Student: Which surface does this nanobody cover on its target, an HI0074 family nucleotidyltransferase substrate-binding subunit from a Bdellovibrionales bacterium?

The target sequence is MAKVSLIEYEKALSTLNESLELYRNSGSGSVEQRAFRDTCIQRFEFCVELAWKVSKKVMGTGSTAPKMVIREMAQNNFIDNPQLWLSFVDARNKSSHTYDEDIAAEVFTVVKMFPQEGVRLLESLKAR

The starting nanobody is EVQLVESGGGLVQAGGSLRLSCVASGITVGKVPLAWYRQPPGNERDWVATIEKRKTNYADSVKGRFTVSRDNAKNTLYLQMNSLEPEDTATYYCWDITNDIWGQGTLVTVSS

Structure prediction before any mutation:
Amino acid sequence: MAKVSLIEYEKALSTLNESLELYRNSGSGSVEQRAFRDTCIQRFEFCVELAWKVSKKVMGTGSTAPKMVIREMAQNNFIDNPQLWLSFVDARNKSSHTYDEDIAAEVFTVVKMFPQEGVRLLESLKAR
Amino acid sequence: EVQLVESGGGLVQAGGSLRLSCVASGITVGKVPLAWYRQPPGNERDWVATIEKRKTNYADSVKGRFTVSRDNAKNTLYLQMNSLEPEDTATYYCWDITNDIWGQGTLVTVSS
Repeated sequence: MAKVSLIEYEKALSTLNESLELYRNSGSGSVEQRAFRDTCIQRFEFCVELAWKVSKKVMGTGSTAPKMVIREMAQNNFIDNPQLWLSFVDARNKSSHTYDEDIAAEVFTVVKMFPQEGVRLLESLKAR
Repeated sequence: EVQLVESGGGLVQAGGSLRLSCVASGITVGKVPLAWYRQPPGNERDWVATIEKRKTNYADSVKGRFTVSRDNAKNTLYLQMNSLEPEDTATYYCWDITNDIWGQGTLVTVSS
């Protein structure tokens, strides 16, 4: 009986939080802040990928579409806010277009909302 | 300087309604993403709703009962809360996500 490891997901959350802290501590409008924002977006993408994939493994579901897995996560009480999680997937899908400043700003708005929900999922997964 | 001031909280019986206001300065309400969060006594802040451009999203616990709207002339974001339940008891905050600015909150108490 193999346990599903949460270590990689937990580390990804920690790394994302480190980059968000760097962003907050950088000068508003600076080149450094924009670089930190881009780093936050990249780490957010990784967090979202790991979140639904590790949840899929814990649930033992055959679903391969991220949004279907998100809905199953809600059905199994791993998350309380499926609409917010669906927006995280949408933001991840848009991240390949963050060369566009408007899209980057839009995605980053969602990135700022993610850490609390990401940690809540980790806690729910650990309790199972 | 961005400032957000919530108001409209109070004591209401279960099944009742309240409308919360978030008056903004330093930003234009219609042009920036804003969110409503709430903090039940002794708990962390919980997401309630987000408004970005013309899209609104709601937490499942409030969908169908709460409505976000705005008045651009008054630079104000509203949260209309209907069919209130004791579980809705919380301090309600608006959040300017881009600038990471929170209001000071307005307390809503729903009695059974």

Tutor: A mostly helical patch, including target Asn81 to Leu84 and Thr109 to Arg120. Numbering is sequential along each chain, with no antibody scheme. All structures and binding effects here are computed, and only experiments could confirm them.

Student: Taking the starting binder as the reference, what does p.Thr50Ile do to affinity?

Tutor: It sharply reduces predicted affinity. The binder's Thr50, in CDR2, grazes target Met113. Isoleucine packs against that methionine, but binder Trp95 loses its own contact there, suggesting crowding.

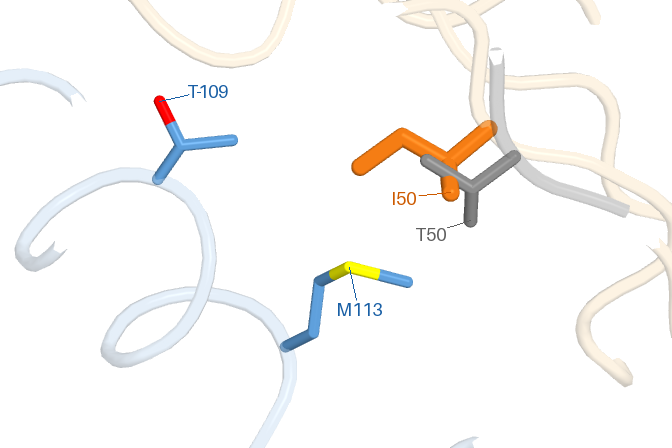
Position 50 in p.Thr50Ile beside target Thr109 and Met113, with the old side chain gray, the new orange and target residues blue. Only one of the repeated predictions is pictured each time, with dashes for its possible hydrogen bonds; the text counts only contacts that most of the models share.

Student: How does p.Asp100Asn compare with the reference?

Tutor: It probably underperforms it badly. Asp100, in CDR3, only brushes target Arg24 and Lys112, yet the mutant has no reliable placement. The negative charge may matter near those positive residues.

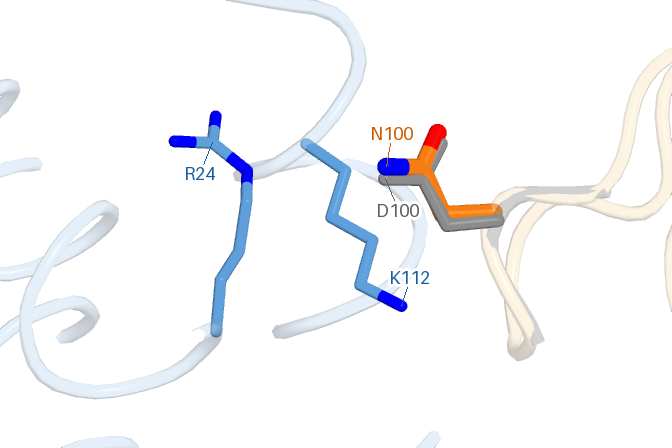
p.Asp100Asn overlaid on the reference pose, near target Arg24 and Lys112.

Student: Does p.Ile97Val leave affinity intact?

Tutor: No, predicted affinity drops. Ile97, in CDR3, lies against target Thr109, Lys112 and Met113, and its backbone hydrogen-bonds to Lys112. The shorter valine keeps all but the Met113 contact, which binder Trp95 also loses.

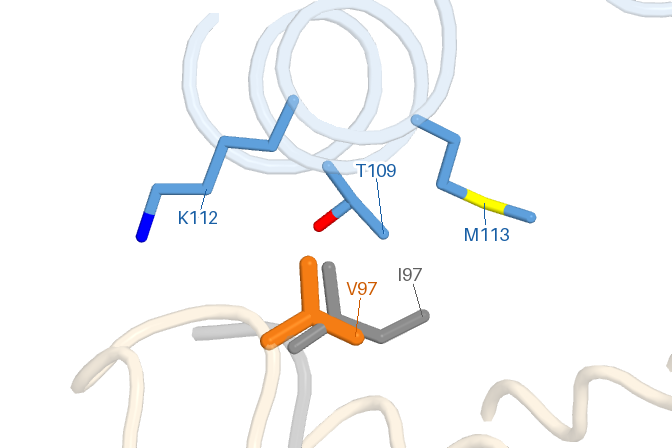
p.Ile97Val with target Thr109, Lys112 and Met113.

Student: Is p.Asp100Gln bad news for binding?

Tutor: Yes, predicted binding suffers greatly, and the pose becomes uncertain. Glutamine is longer than asparagine but equally uncharged, again pointing to charge near target Arg24 and Lys112.

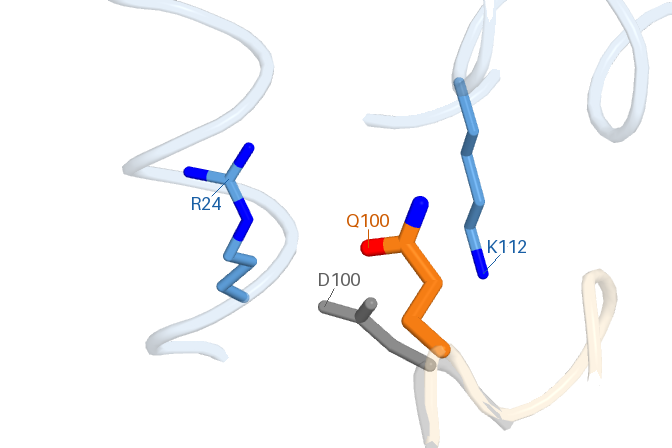
p.Asp100Gln overlaid on the reference pose, near target Arg24 and Lys112.

Student: Which way does p.Pro33Gln shift affinity?

Tutor: Upward, by prediction. Pro33, in CDR1, rests against target Thr109. Glutamine keeps that packing and adds a hydrogen bond to the threonine, which proline's side chain cannot make. This mutant becomes the reference.

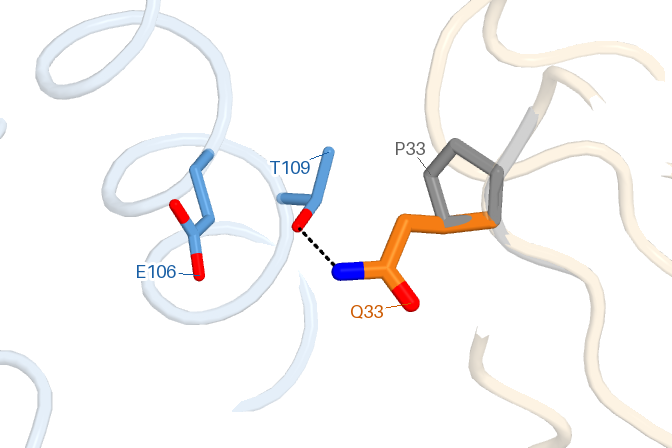
p.Pro33Gln with target Glu106 and Thr109.

Student: What does p.Thr98Tyr do to affinity?

Tutor: It cuts predicted affinity steeply. The backbone of Thr98, in CDR3, hydrogen-bonds to target Lys112. With tyrosine no dependable pose emerges, so poor accommodation of the ring is only a guess.

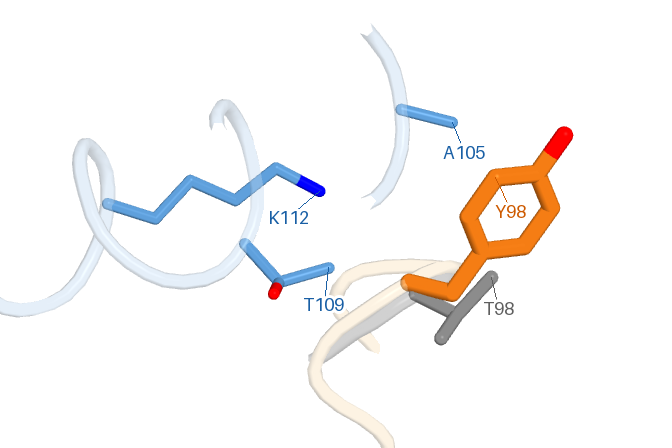
p.Thr98Tyr overlaid on the reference pose, near target Ala105, Thr109 and Lys112.

Student: How does p.Asp100Leu measure up?

Tutor: It probably falls far below the reference, with no trustworthy pose. Leucine offers target Arg24 and Lys112 neither charge nor polarity. Every replacement here removes the carboxylate, so that seems to be what matters.

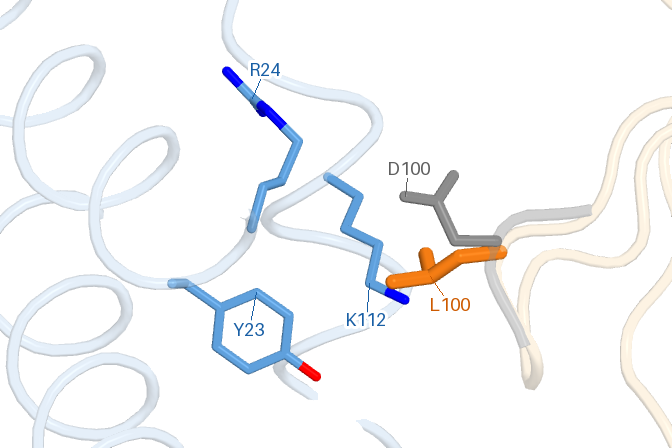
p.Asp100Leu overlaid on the reference pose, near target Tyr23, Arg24 and Lys112.

Student: With Gln33 in the binder, does affinity survive p.Ile97Val?

Tutor: No, it is again predicted to fall. Valine retains the contacts with target Thr109 and Lys112 but misses Met113. Isoleucine's extra carbon apparently matters in both backgrounds.

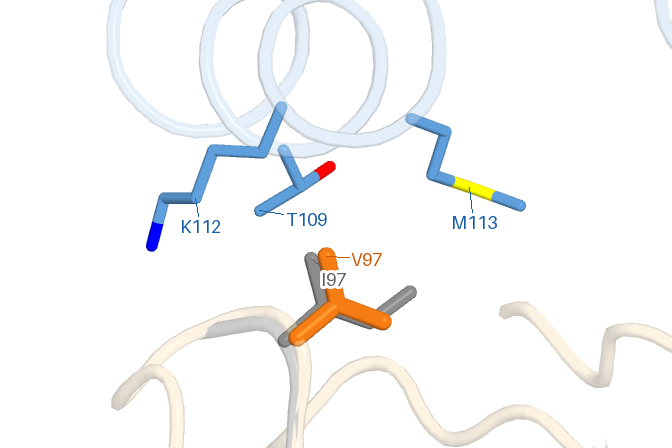
p.Ile97Val in the Gln33 binder, with target Thr109, Lys112 and Met113.

Student: Does p.Thr98Val spell trouble?

Tutor: Yes, modelled binding suffers badly. Valine resembles threonine in shape and keeps the backbone hydrogen bond to target Lys112, so the contacts don't explain it. Perhaps threonine's hydroxyl supports the loop.

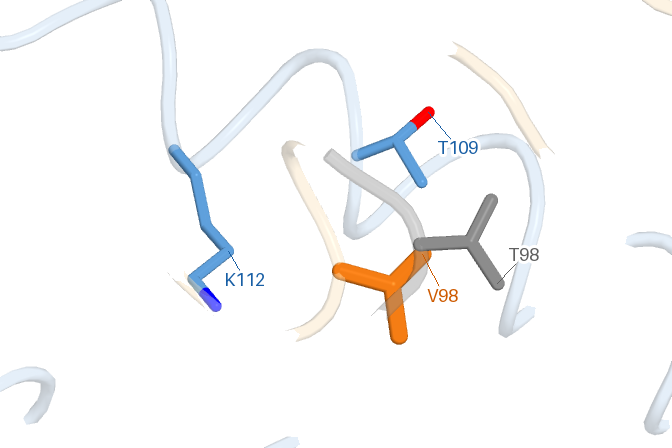
p.Thr98Val with target Thr109 and Lys112.

Student: Where does p.Ile97Gln take affinity?

Tutor: Likely far downward, and the binder has no convincing placement. A polar amide presumably substitutes poorly for isoleucine against target Thr109, Met113 and the hydrocarbon stem of Lys112.

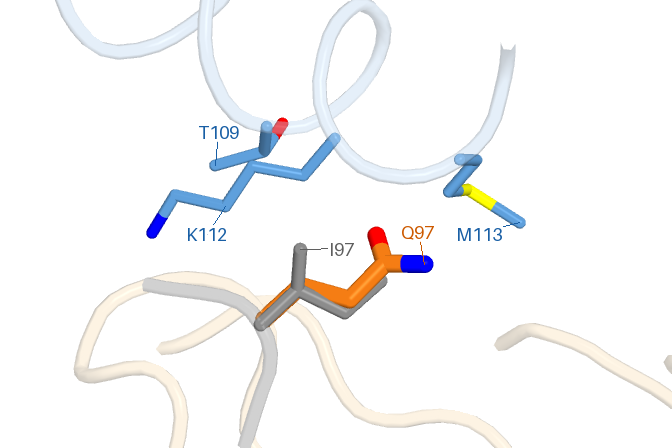
p.Ile97Gln overlaid on the reference pose, near target Thr109, Lys112 and Met113.

Student: And what is the effect of p.Ile97Asn?

Tutor: A large predicted loss, again with an unresolved pose. Asparagine is both short and polar. Together, the replacements at this position suggest it needs reach and hydrophobicity to cover target Met113.

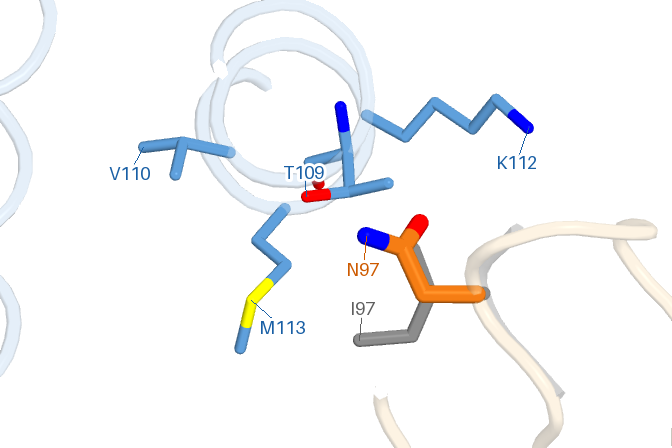
p.Ile97Asn overlaid on the reference pose, near target Thr109, Val110, Lys112 and Met113.

Student: How does p.Gln33Ser fare against the reference?

Tutor: It probably outperforms it, and becomes the new reference. Serine still packs against target Thr109 but gives up the hydrogen bond, while binder Lys55 comes near the like-charged target Lys94. Those changes don't explain a gain, though they suggest the bond is dispensable.

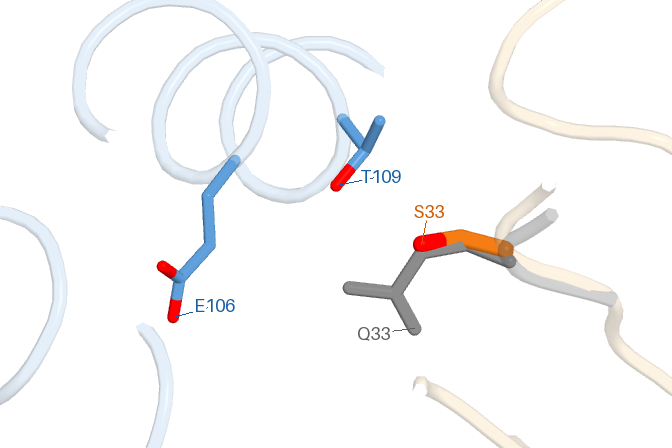
p.Gln33Ser with target Glu106 and Thr109.

Student: Does p.Val29Ile preserve affinity?

Tutor: Yes, predicted affinity is about the same. Neither side chain at this CDR1 position makes lasting contact with the target. Binder Lys55 leaves target Lys94 without evident benefit, and Val29 stays.

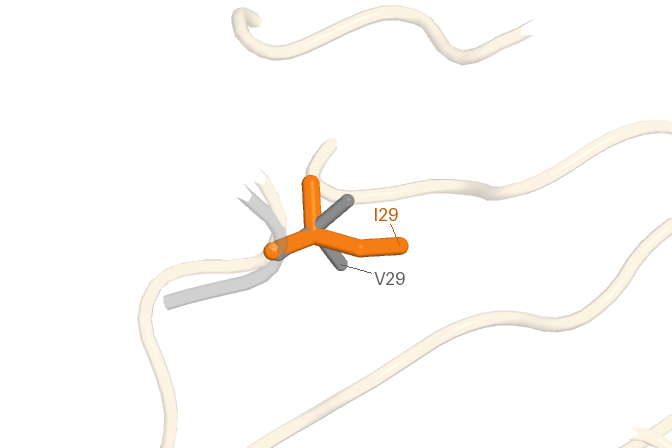
p.Val29Ile, with no target residue close enough to draw.

Student: Is p.Thr98Asp a problem for binding?

Tutor: Yes, a severe one in the predictions. Aspartate forms a salt bridge with target Lys112, replacing the backbone hydrogen bond. Binder Ser33 gains a hydrogen bond to target Thr109, and binder Tyr37 bonds to target Gln116 and Glu117. However, binder Arg45 loses its backbone bond to Gln116, and binder Trp47 leaves target Asn81. The new bonds may come at the cost of the overall fit.

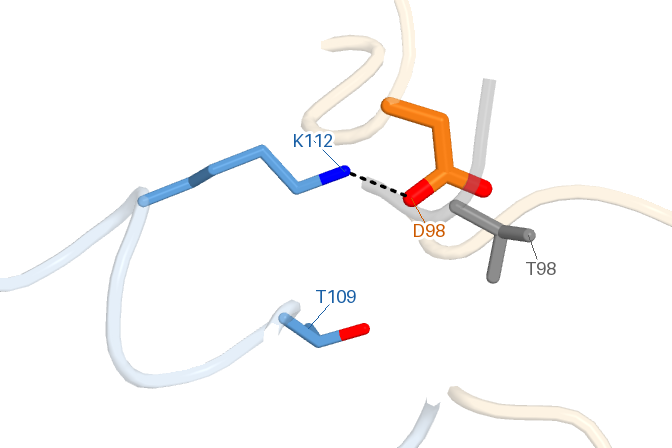
p.Thr98Asp with target Thr109 and Lys112.

Student: In which direction does p.Ser33Gly move affinity?

Tutor: Neither; it is likely about unchanged. Glycine hardly reaches target Thr109, but binder Glu52 now packs there and is no longer close to the like-charged target Glu106, which may compensate. Ser33 stays.

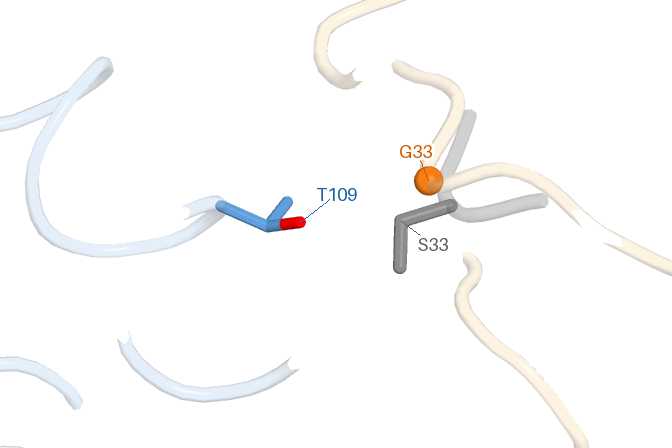
p.Ser33Gly with target Thr109.

Student: What happens to affinity with p.Asn57Gly?

Tutor: Little, by prediction. Asn57, in CDR2, hydrogen-bonds to the backbone of target Gln83. Glycine loses that bond, and binder Tyr37 leaves target Met113. New backbone bonds, from binder Tyr58 to Gln83 and binder Asp60 to target Asn81, may offset this. The reference stands.

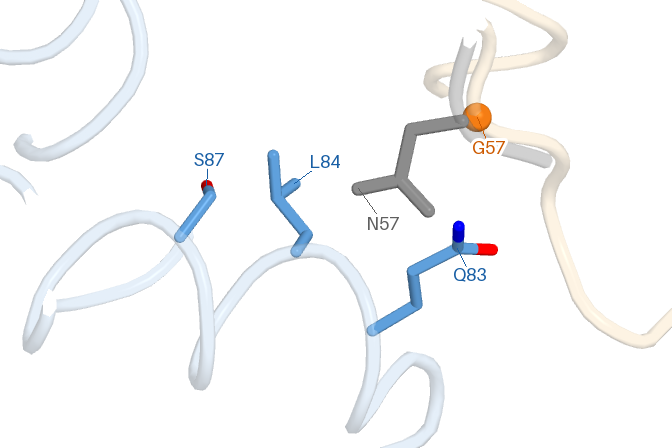
p.Asn57Gly with target Gln83, Leu84 and Ser87.

Student: How does p.Thr50Gly rank beside the reference?

Tutor: It probably underperforms it. Glycine loses the light touch on target Met113, and binder Tyr37 and Trp95 lose their packing there, despite gains at target Pro82 and Gln83. Since isoleucine also disrupts Trp95's contact, threonine may be the size that fits.

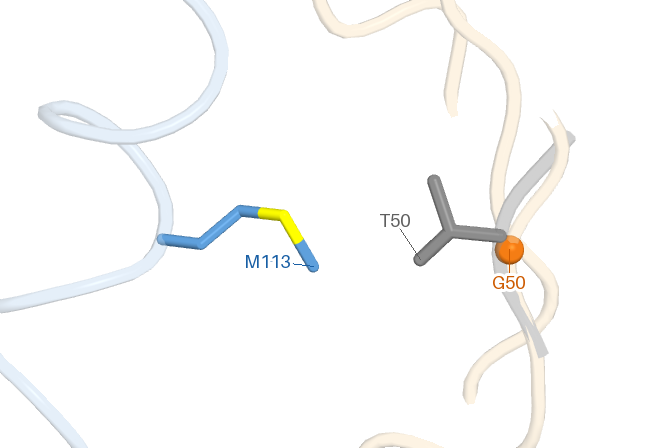
p.Thr50Gly with target Met113.

Student: Does affinity hold with p.Tyr58Pro?

Tutor: Yes, it is expected to stay about level. Either residue at this CDR2 position only skims target Gln83, so the aromatic ring seems to add little. Tyr58 is retained.

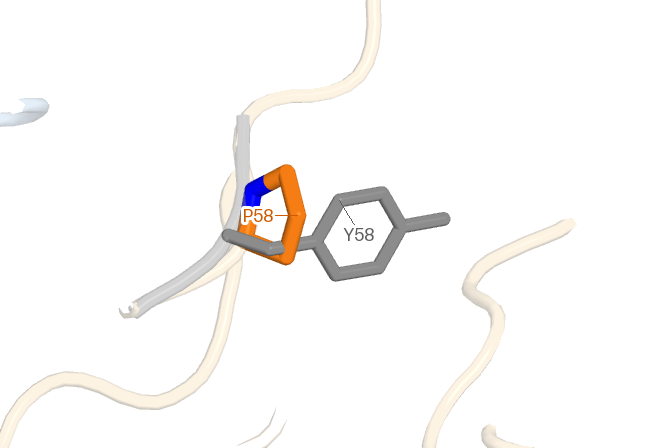
p.Tyr58Pro, with no target residue close enough to draw.

Student: Does p.Asn57Ser hurt binding?

Tutor: Yes, predicted binding weakens. Serine loses the hydrogen bond to target Gln83, and binder Tyr37 comes off target Met113. Glycine has the same losses but gains neighboring backbone bonds, whose absence here may explain the difference.

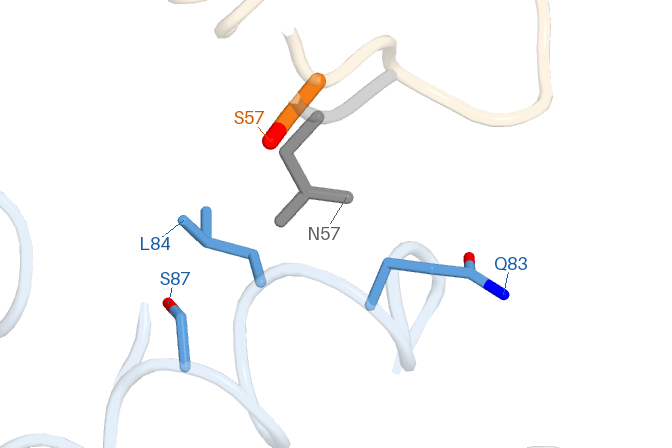
p.Asn57Ser with target Gln83, Leu84 and Ser87.

Student: Which design is best overall?

Tutor: The Ser33 binder, reached through p.Pro33Gln and then p.Gln33Ser. It differs from the start only there, yet is predicted to bind far better, with a confidently modelled interface.

Its sequence is EVQLVESGGGLVQAGGSLRLSCVASGITVGKVSLAWYRQPPGNERDWVATIEKRKTNYADSVKGRFTVSRDNAKNTLYLQMNSLEPEDTATYYCWDITNDIWGQGTLVTVSS

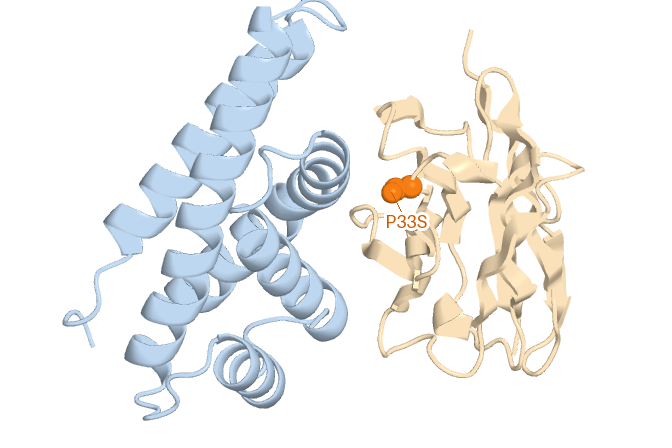
The final complex, with the target pale blue, the binder pale orange and the changed side chain, Ser33, as orange spheres.

Student: So what does this target want from a binder?

Tutor: The predictions favor hydrophobic cover for target Met113 from binder Tyr37, Trp47, Trp95 and Ile97, with a modest threonine at 50. Binder Glu44 and Asp46 form salt bridges with target Arg120, and the Arg45 backbone bonds to target Gln116 and Arg120, though these framework positions go untested.

Near target Lys112, they favor Ile97 and Thr98 with their backbone hydrogen bonds, plus the negative Asp100. Facing target Thr109, a small serine or glycine at binder position 33 does best. Beside target Gln83, position 57 takes asparagine or glycine, while 29 and 58 tolerate the replacements tried.

They disfavor a shorter or polar residue at 97, a neutral one at 100, serine at 57, and replacing either threonine, even when that creates an attractive new contact.